# Tuning a helical minibinder against a bacterial acetyltransferase

The target is an acetyltransferase from Betaproteobacteria, and the sequence used here may be just one domain of it.

Target sequence: MTTSTAVQFLAVTDADFDALADLRALAMRPSLERLGRYDPERSRQRLRASFVAADTRWISLDGAQVGFYALAAEEDALRLKHLYLHPDAQGKGLGRKVVDRAIAQAHETSRTLRLTALRGSESNAFYLRCGFVQTGEEQWDIHYEYRR

The starting design is a minibinder of 65 residues: MREIERLIKRAMRIVKRLYRAEKRLIRSSGLSKRQRRLLIFSLNARFKASMQALRDALRAVRRRR

Co-folded model of the target and the binder:
């Protein structure tokens, strides 16, 4: 209860897009550079194409916006589309808090929780530890579903 | 008619003034470098969003649809 004022999830509007894109670029840069795929303009265009403000929430820590995530309803699934944290806010359990919210929402709406992670990124190990299982793979992406 | 446009422009000046003041406070704080970077990032994000919303509002008023 008391530390819940330290972590809050806040509404996003279309006016937030540039800040979200900047945060995503900052968070993803090390992974994309390692894979030889760092292209910030293309990355921004892809985020724009998938961005839905109503599905998106700021992750706020002690009054500072330090990350964001998006949950989108699909036919029989709930998809965690984005989960990005500022590098200086990582290692504080924030990603797990988001995953727990997504699991609860998927359960309450009788949907399967799904996500896709970049092949070779450190997020794959994180999702496996959270209880996701791999359901498929492609050239650039690993697909996951939450089980249990 | 023009009053709404003037109000939007005044809001922009206020947002800029508050942004500069808060940035100065963060930079002169006793917080760690890591914490200051995080607060500056958040401040910049909020500033960008506020200014974008005001620019959108101004554009809408000028089109008068």
């Amino acid at each position: 209860m008391t530390t819940s004022t330290a972590v809050q999830f806040l509404a996003v509007t279309d006016a937030d897009f540039d800040a979200l894109a900047d945060l995503r670029a900052l968070a993803m840069r090390p992974s994309l550079e390692r894979l030889g795929r760092y292209d910030p303009e293309r990355s921004r265009q892809r985020l724009r194409a998938s961005f839905v403000a109503a599905d998106t929430r700021w992750i706020s820590l002690d009054g500072a916006q330090v990350g964001f995530y998006a949950l989108a309803a699909e036919e029989d699934a709930l998809r965690l589309k984005h989960l990005y944290l500022h590098p200086d806010a990582q290692g504080k359990g924030l990603g797990r808090k988001v995953v727990d919210r997504a699991i609860a929402q998927a359960h309450e709406t009788s949907r399967t929780l799904r996500l896709t992670a970049l092949r070779g990124s450190e997020s794959n190990a994180f999702y496996l530890r959270c209880g996701f299982v791999q359901t498929g793979e492609e050239q650039w992406d690993i697909h996951y579903e939450y089980r249990r | 008619m023009r009053e709404i446009e003037r109000l939007i422009k005044r809001a922009m000046r206020i947002v800029k003034r508050l942004y500069r003041a808060e940035k100065r406070l963060i930079r002169s704080s006793g917080l760690s470098k890591r914490q200051r970077r995080l607060l500056i990032f958040s401040l910049n994000a909020r500033f960008k969003a506020s200014m974008q919303a005001l620019r959108d509002a101004l554009r809408a008023v000028r089109r008068r649809r």

The binder has two helices joined by a loop, and the second lies against the target. At one end of the interface, the binder's Arg34 and Arg37 form salt bridges with the target's Asp88. In the middle, the binder's Leu38 and Phe41 rest on a patch that includes the target's Leu23, Val66 and His86, while binder residues Ser42 and Arg46 meet a target strand around Gln65. At the far end, the binder's Lys48, Ala49 and Gln52 face a target helix carrying Ala15, Asp16 and Asp22.

All the structures and binding effects here come from computation, not from measurement. Each variant is made from the best design so far, the current lead, and compared with it.

## 1. Alanine 49 to glycine

The binder's Ala49 rests its methyl group against the target's Asp16. The glycine variant is predicted to engage the target more strongly than the starting design, and it becomes the current lead.

Gly49 only grazes the target's Ala15 and Asp16. Glycine usually costs a helix some stability, so the gain suggests a tight spot where losing a methyl lets the two helices settle together.

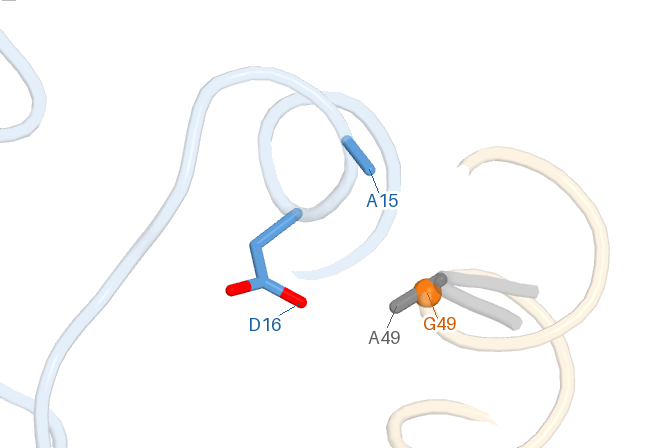
Alanine 49 to glycine beside the target's Ala15 and Asp16, with the old side chain in gray, the new one in orange and target residues in blue. Here and below, any dashes link polar atoms that lie close in one sampled model; the discussion ignores those that don't recur across predictions.

## 2. Arginine 37 to histidine

The binder's Arg37 forms a salt bridge with the target's Asp88. Histidine here is predicted to be highly unfavorable for binding, and the lead is unchanged.

His37 hardly reaches Asp88, and the binder's Leu38 also loses contact with the target's Ala89. Histidine is shorter than arginine and mostly uncharged, which probably leaves it unable to hold this end of the helix in place.

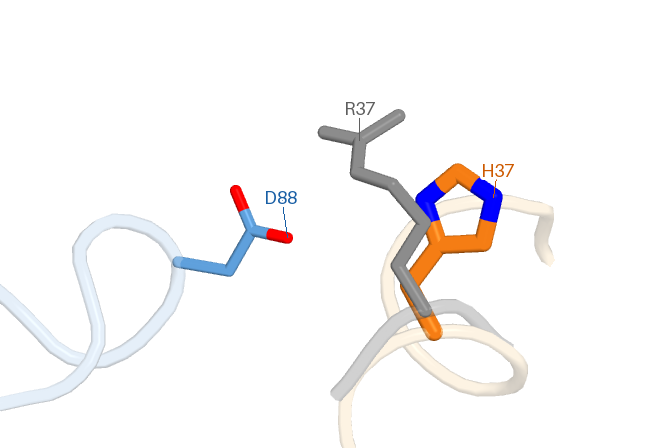
Arginine 37 to histidine, with the target's Asp88.

## 3. Arginine 37 to glutamate, leucine 38 to methionine, lysine 48 to glutamine

The binder's Arg37 and Lys48 pair with the target's Asp88 and Asp22, respectively, while its Leu38 nestles against the target's Val66, His86, Asp88 and Ala89. Predicted affinity for this variant falls steeply, and it is set aside.

No reliable bound arrangement emerges, so the new contacts are unknown. Losing both positive charges and placing an acid near Asp88 could well explain the drop, but the three effects cannot be separated.

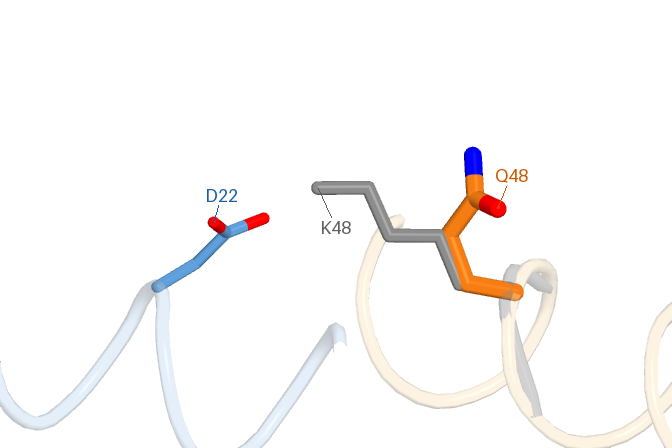
Lysine 48 to glutamine near the target's Asp22, with the variant overlaid on the earlier pose.

## 4. Glutamine 52 to leucine

The binder's Gln52 lies against the target's Ala15. In the prediction, leucine at this position strongly disfavors binding, so glutamine stays.

The variant cannot be placed on the target with confidence. Leucine might seem a natural partner for alanine, but the target's Asp16 and Asp18 are close by, and a flexible polar side chain may suit those surroundings better.

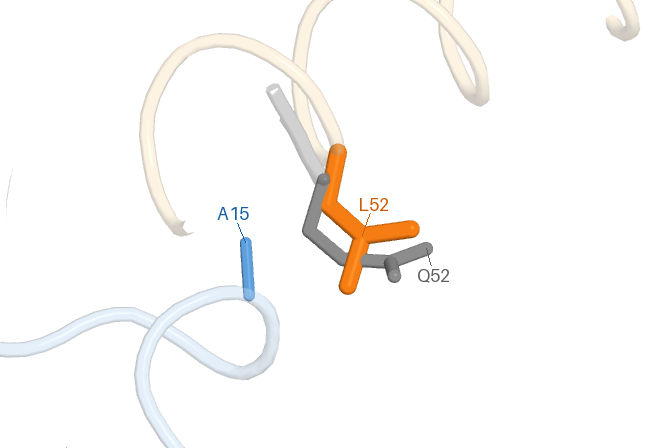
Glutamine 52 to leucine, with the target's Ala15.

## 5. Arginine 34 to phenylalanine, arginine 37 to alanine, leucine 38 to isoleucine

Both binder arginines pair with the target's Asp88, and Arg34 also hydrogen bonds to its backbone. The binder's Leu38 sits against the target's Val66, His86, Asp88 and Ala89. This variant is expected to engage the target far less strongly than the current lead, and is dropped.

Its position on the target is uncertain. Neither phenylalanine nor alanine can replace a salt bridge, and isoleucine branches closer to the backbone than leucine does. Any of these changes could contribute.

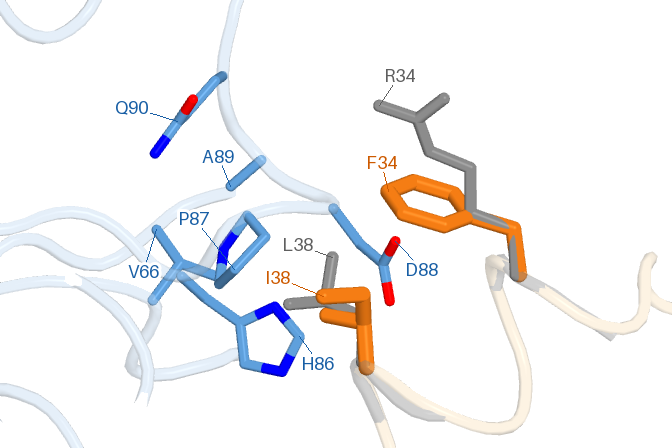
Arginine 34 to phenylalanine and leucine 38 to isoleucine, overlaid on the earlier pose near the target's Val66 and His86 through Gln90.

## 6. Arginine 34 to glutamine, serine 42 to alanine, aspartate 56 to leucine

The binder's Arg34 grips the target's Asp88. Its Ser42 lies against the target's Ala64 and Gln65, hydrogen bonding to the Gln65 backbone, and its Asp56 just brushes the target's Ala15. Together, the mutations are computed to be very unfavorable for binding, and none is kept.

Gln34 still touches Asp88, but without the salt bridge or hydrogen bond. Ala42 retains only Ala64, Leu56 makes no lasting contact, and the binder's Arg46 slips off Gln65. The lost polar interactions are the likely cost, though no single mutation can be blamed.

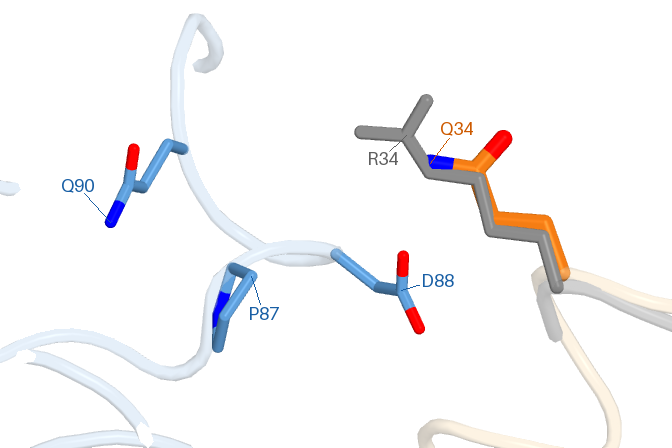
Arginine 34 to glutamine, with the target's Pro87, Asp88 and Gln90.

## 7. Arginine 46 to lysine

In the current lead, the binder's Arg46 leans on the target's Gln65. Predicted affinity goes up with lysine, and this variant takes over as the lead.

Lys46 keeps the Gln65 contact and adds a hydrogen bond to the backbone of the target's Gly63. Its compact amino group may reach that loop's carbonyl more easily than arginine's broad, flat tip.

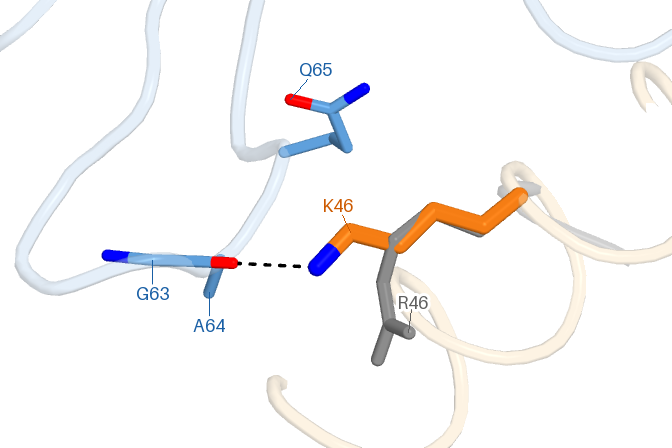
Arginine 46 to lysine, with the target's Gly63, Ala64 and Gln65.

## 8. Serine 42 to arginine

The binder's Ser42 sits against the target's Ala64 and Gln65 and hydrogen bonds to the Gln65 backbone. Arginine in this part of the interface is predicted to disfavor binding heavily, so serine remains.

No dependable pose is found. For serine to reach the target's backbone, helix and strand must be close, which probably leaves no room for a long side chain.

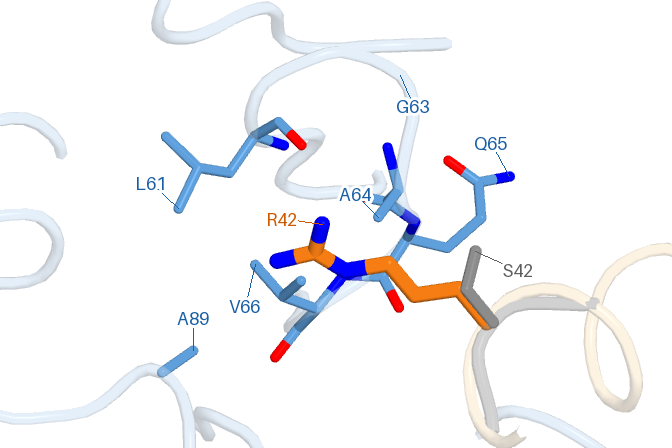
Serine 42 to arginine, overlaid on the earlier pose near the target's Leu61, Gly63 through Val66, and Ala89.

## 9. Lysine 48 to arginine

The binder's Lys48 forms a salt bridge with the target's Asp22. The arginine variant is modelled as engaging the target less strongly than the current lead, and is not carried forward.

Arg48 keeps the salt bridge and gains contact with the target's Asp18, but it also comes close to the target's Arg44. Repulsion between those positive charges may outweigh the extra contact.

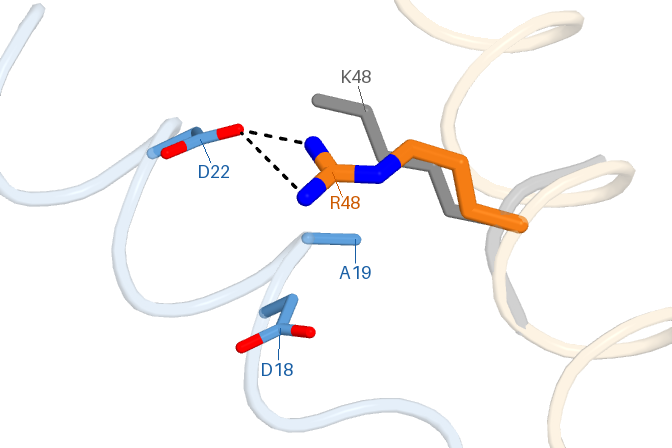
Lysine 48 to arginine, with the target's Asp18, Ala19 and Asp22.

## 10. Arginine 27 to lysine, asparagine 44 to leucine, aspartate 56 to asparagine

The binder's Arg27, in the first helix, and Asn44, in the second, have no stable contact with the target. Its Asp56 only skims the target's Ala15. The combination is predicted to be roughly neutral for binding, and the lead stands.

Lys27 and Leu44 remain out of contact, and Asn56 skims Ala15 as before, consistent with these positions contributing little.

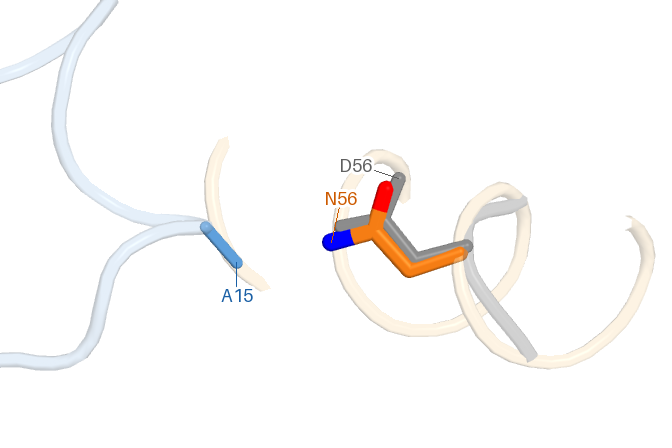
Aspartate 56 to asparagine, with the target's Ala15.

## 11. Glycine 49 to alanine

The binder's Gly49 lightly touches the target's Ala15 and Asp16, and this mutation restores the original residue. Predicted affinity goes down, so glycine is retained.

The methyl group once more presses on Asp16. This agrees with the first variant, now with Lys46 present, and supports the idea that clearance is worth more here than contact.

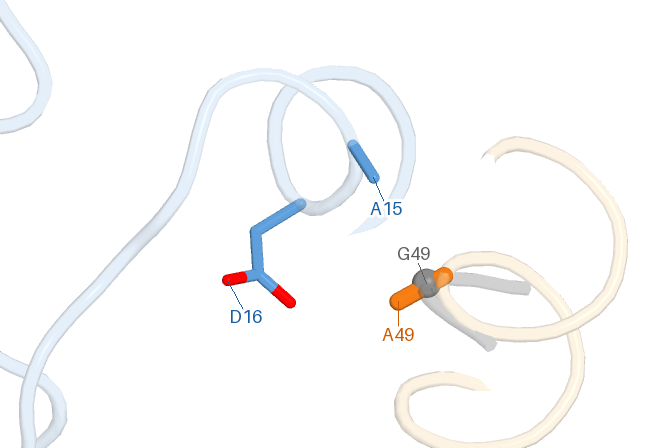
Glycine 49 to alanine, with the target's Ala15 and Asp16.

## 12. Serine 42 to tyrosine

The binder's Ser42 tucks against the target's Ala64 and Gln65, with a hydrogen bond to the latter's backbone. Tyrosine here is expected to work strongly against binding, and the lead stays as it is.

The prediction does not settle on a convincing complex. Tyrosine keeps a hydroxyl but carries it beyond a large ring. As with arginine, bulk is the likely problem.

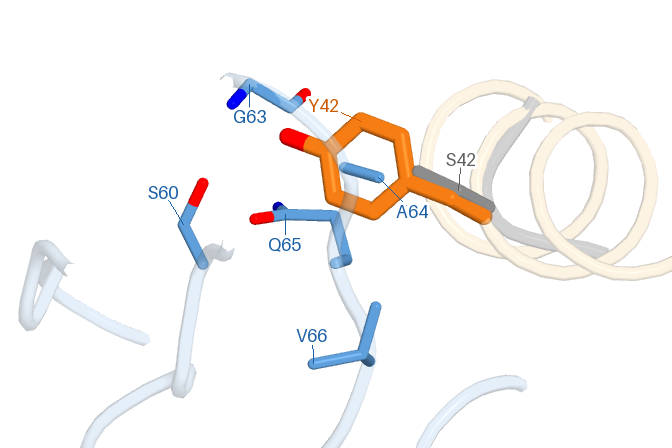
Serine 42 to tyrosine, overlaid on the earlier pose near the target's Ser60 and Gly63 through Val66.

## 13. Arginine 2 to threonine, arginine 36 to lysine, leucine 43 to asparagine

The binder's Arg2 is in the first helix, and Arg36 and Leu43 are in the second. None consistently touches the target. This variant is predicted to engage the target more strongly than the current lead, and replaces it with all three mutations.

The new side chains make no lasting target contacts either, so their contacts do not explain the gain, and none can be credited individually.

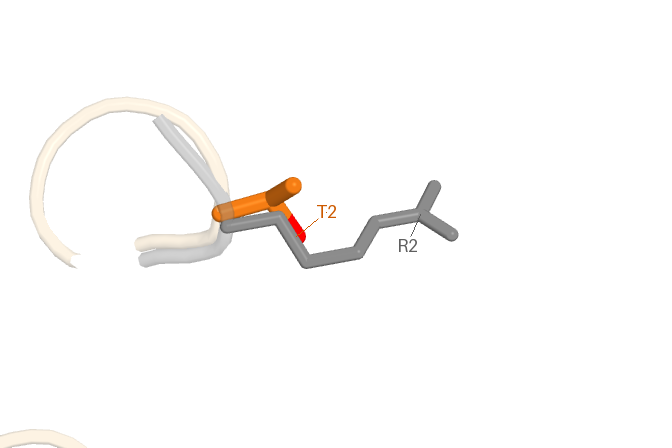
Arginine 2 to threonine, with no target residue close enough to show.

## 14. Arginine 34 to phenylalanine, arginine 37 to phenylalanine, serine 42 to alanine

The binder's Arg34 now hydrogen bonds to the backbone at the target's Asp88 and Gln90, though it lies near the like-charged target Lys92. Binder Arg37 pairs with Asp88, and binder Ser42 bonds to the target's Gln65 backbone. These mutations are computed to be highly unfavorable for binding, and are discarded.

There is no trustworthy pose to inspect. All three replace hydrogen bond donors with nonpolar side chains, and relieving the repulsion from Lys92 apparently cannot compensate.

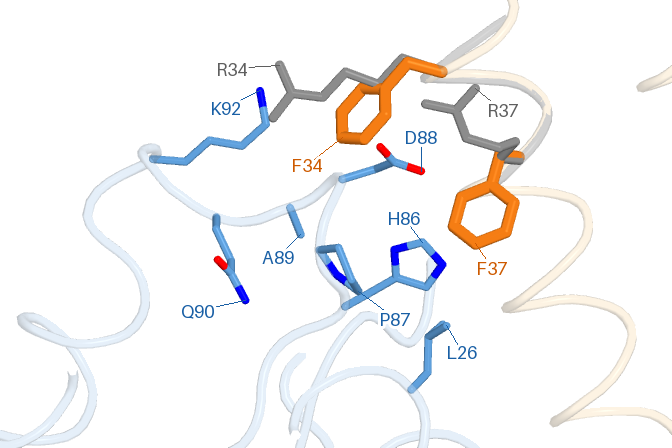
Arginines 34 and 37 to phenylalanine, overlaid on the earlier pose near the target's Leu26, His86 through Gln90, and Lys92.

## 15. Glycine 49 to lysine

The binder's Gly49 sits just off the target's Ala15 and Asp16. Predicted affinity for the lysine variant drops sharply, and glycine stays.

A salt bridge to Asp16 might look within reach, but the binder adopts a different pose, in which Lys49 has no stable target contact. If even alanine crowds this spot, lysine probably cannot fit in the original arrangement.

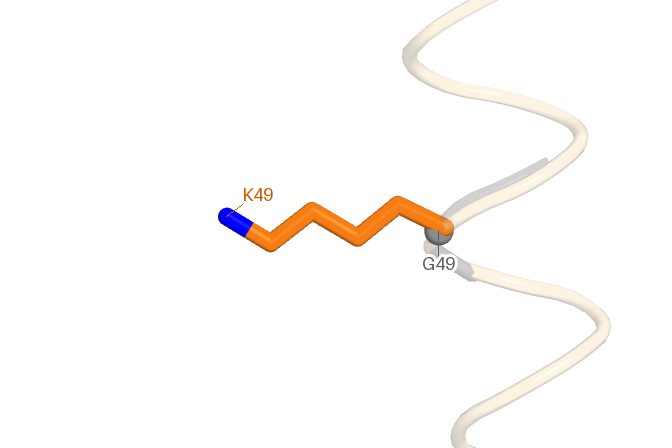
Glycine 49 to lysine, with the old binder overlaid on the new pose and no target residue close enough to show.

## 16. Alanine 45 to aspartate

The binder's Ala45 makes glancing contact with the target's Ala19 and Trp58. Aspartate at this position is predicted to strongly disfavor binding, so the lead holds.

The variant has no well-defined placement. Aspartate would likely push a charge against nonpolar residues, on a target face that already carries several acids.

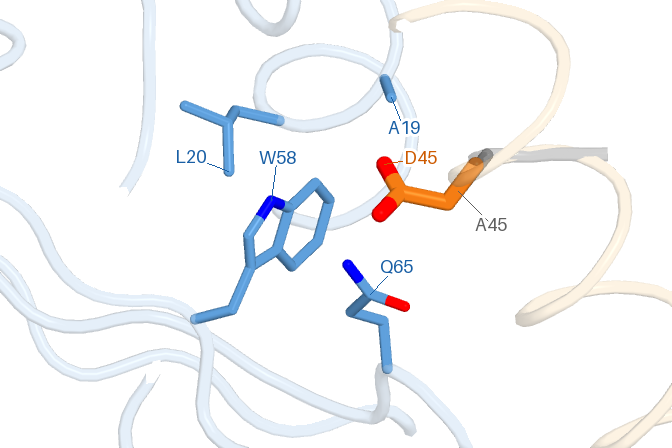
Alanine 45 to aspartate, overlaid on the earlier pose near the target's Ala19, Leu20, Trp58 and Gln65.

## 17. Leucine 31 to histidine

The binder's Leu31 is in the loop between its helices and makes no regular contact with the target. The histidine variant is expected to engage the target about as strongly as the current lead, and is not adopted.

His31 also stays clear of the target, which probably explains the tolerance.

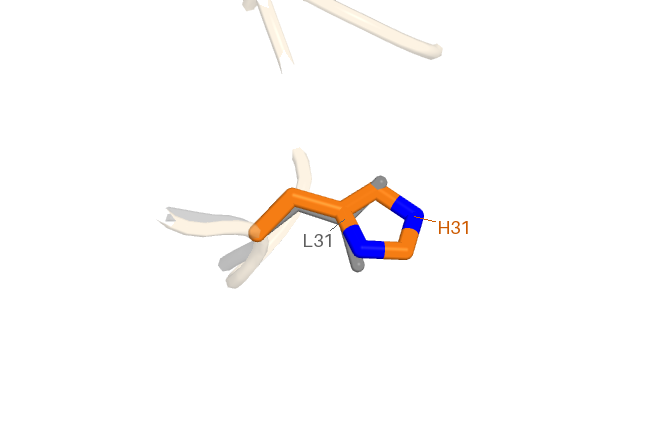
Leucine 31 to histidine, with no target residue close enough to show.

## 18. Isoleucine 40 to leucine

The binder's Ile40 is on the second helix but has no sustained target contact. Leucine is predicted to be essentially neutral for binding, and isoleucine remains.

Leu40 makes no lasting contact either, and swapping similar hydrophobic side chains here appears to disturb little.

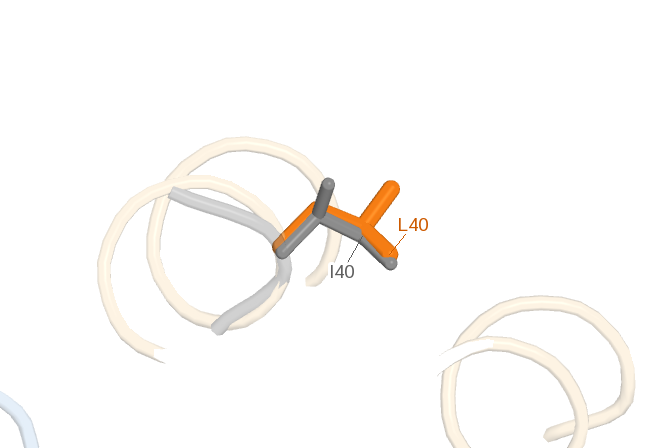
Isoleucine 40 to leucine, with no target residue close enough to show.

## The final design

The best design overall is variant 13: MTEIERLIKRAMRIVKRLYRAEKRLIRSSGLSKRQKRLLIFSNNAKFKGSMQALRDALRAVRRRR

It carries alanine 49 to glycine, arginine 46 to lysine, arginine 2 to threonine, arginine 36 to lysine and leucine 43 to asparagine. Its predicted binding is far better than the starting design's, and its interface is modelled with confidence.

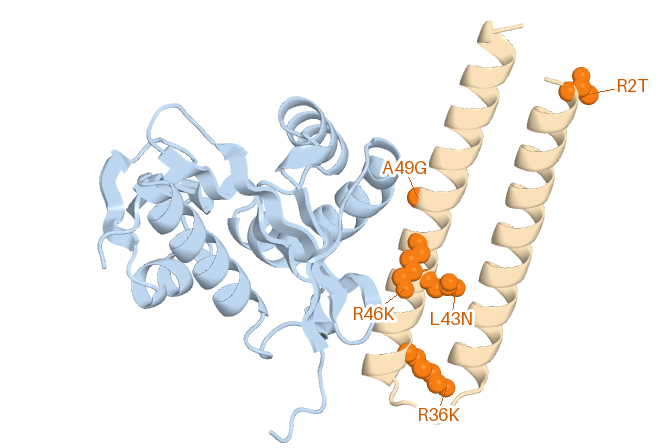
The final complex, with the target in pale blue, the binder in pale orange and side chains that differ from the start as orange spheres.

## What this target wants

The predictions favor long, positive side chains facing the target's Asp88. Arginine at binder position 37 has the clearest support, while Arg34 is only ever replaced alongside other residues. Beside them, the binder's Leu38 and Phe41 cover the patch around the target's Leu23, Leu26, Val66 and His86, although Leu38 is never changed alone and Phe41 is never changed at all.

Where the binder's helix runs close to the target, the predictions favor small residues: serine at 42 to bond with the target's Gln65 backbone, alanine at 45 and glycine at 49. They prefer lysine to arginine both at binder position 46, which reaches the target's Gly63, and at 48, which pairs with the target's Asp22. At binder position 52, glutamine is preferred to leucine.

The changes to avoid, by these predictions, are bulk at binder positions 42 and 49, an acid at 45, and loss of the charged and polar contacts around the target's Asp88.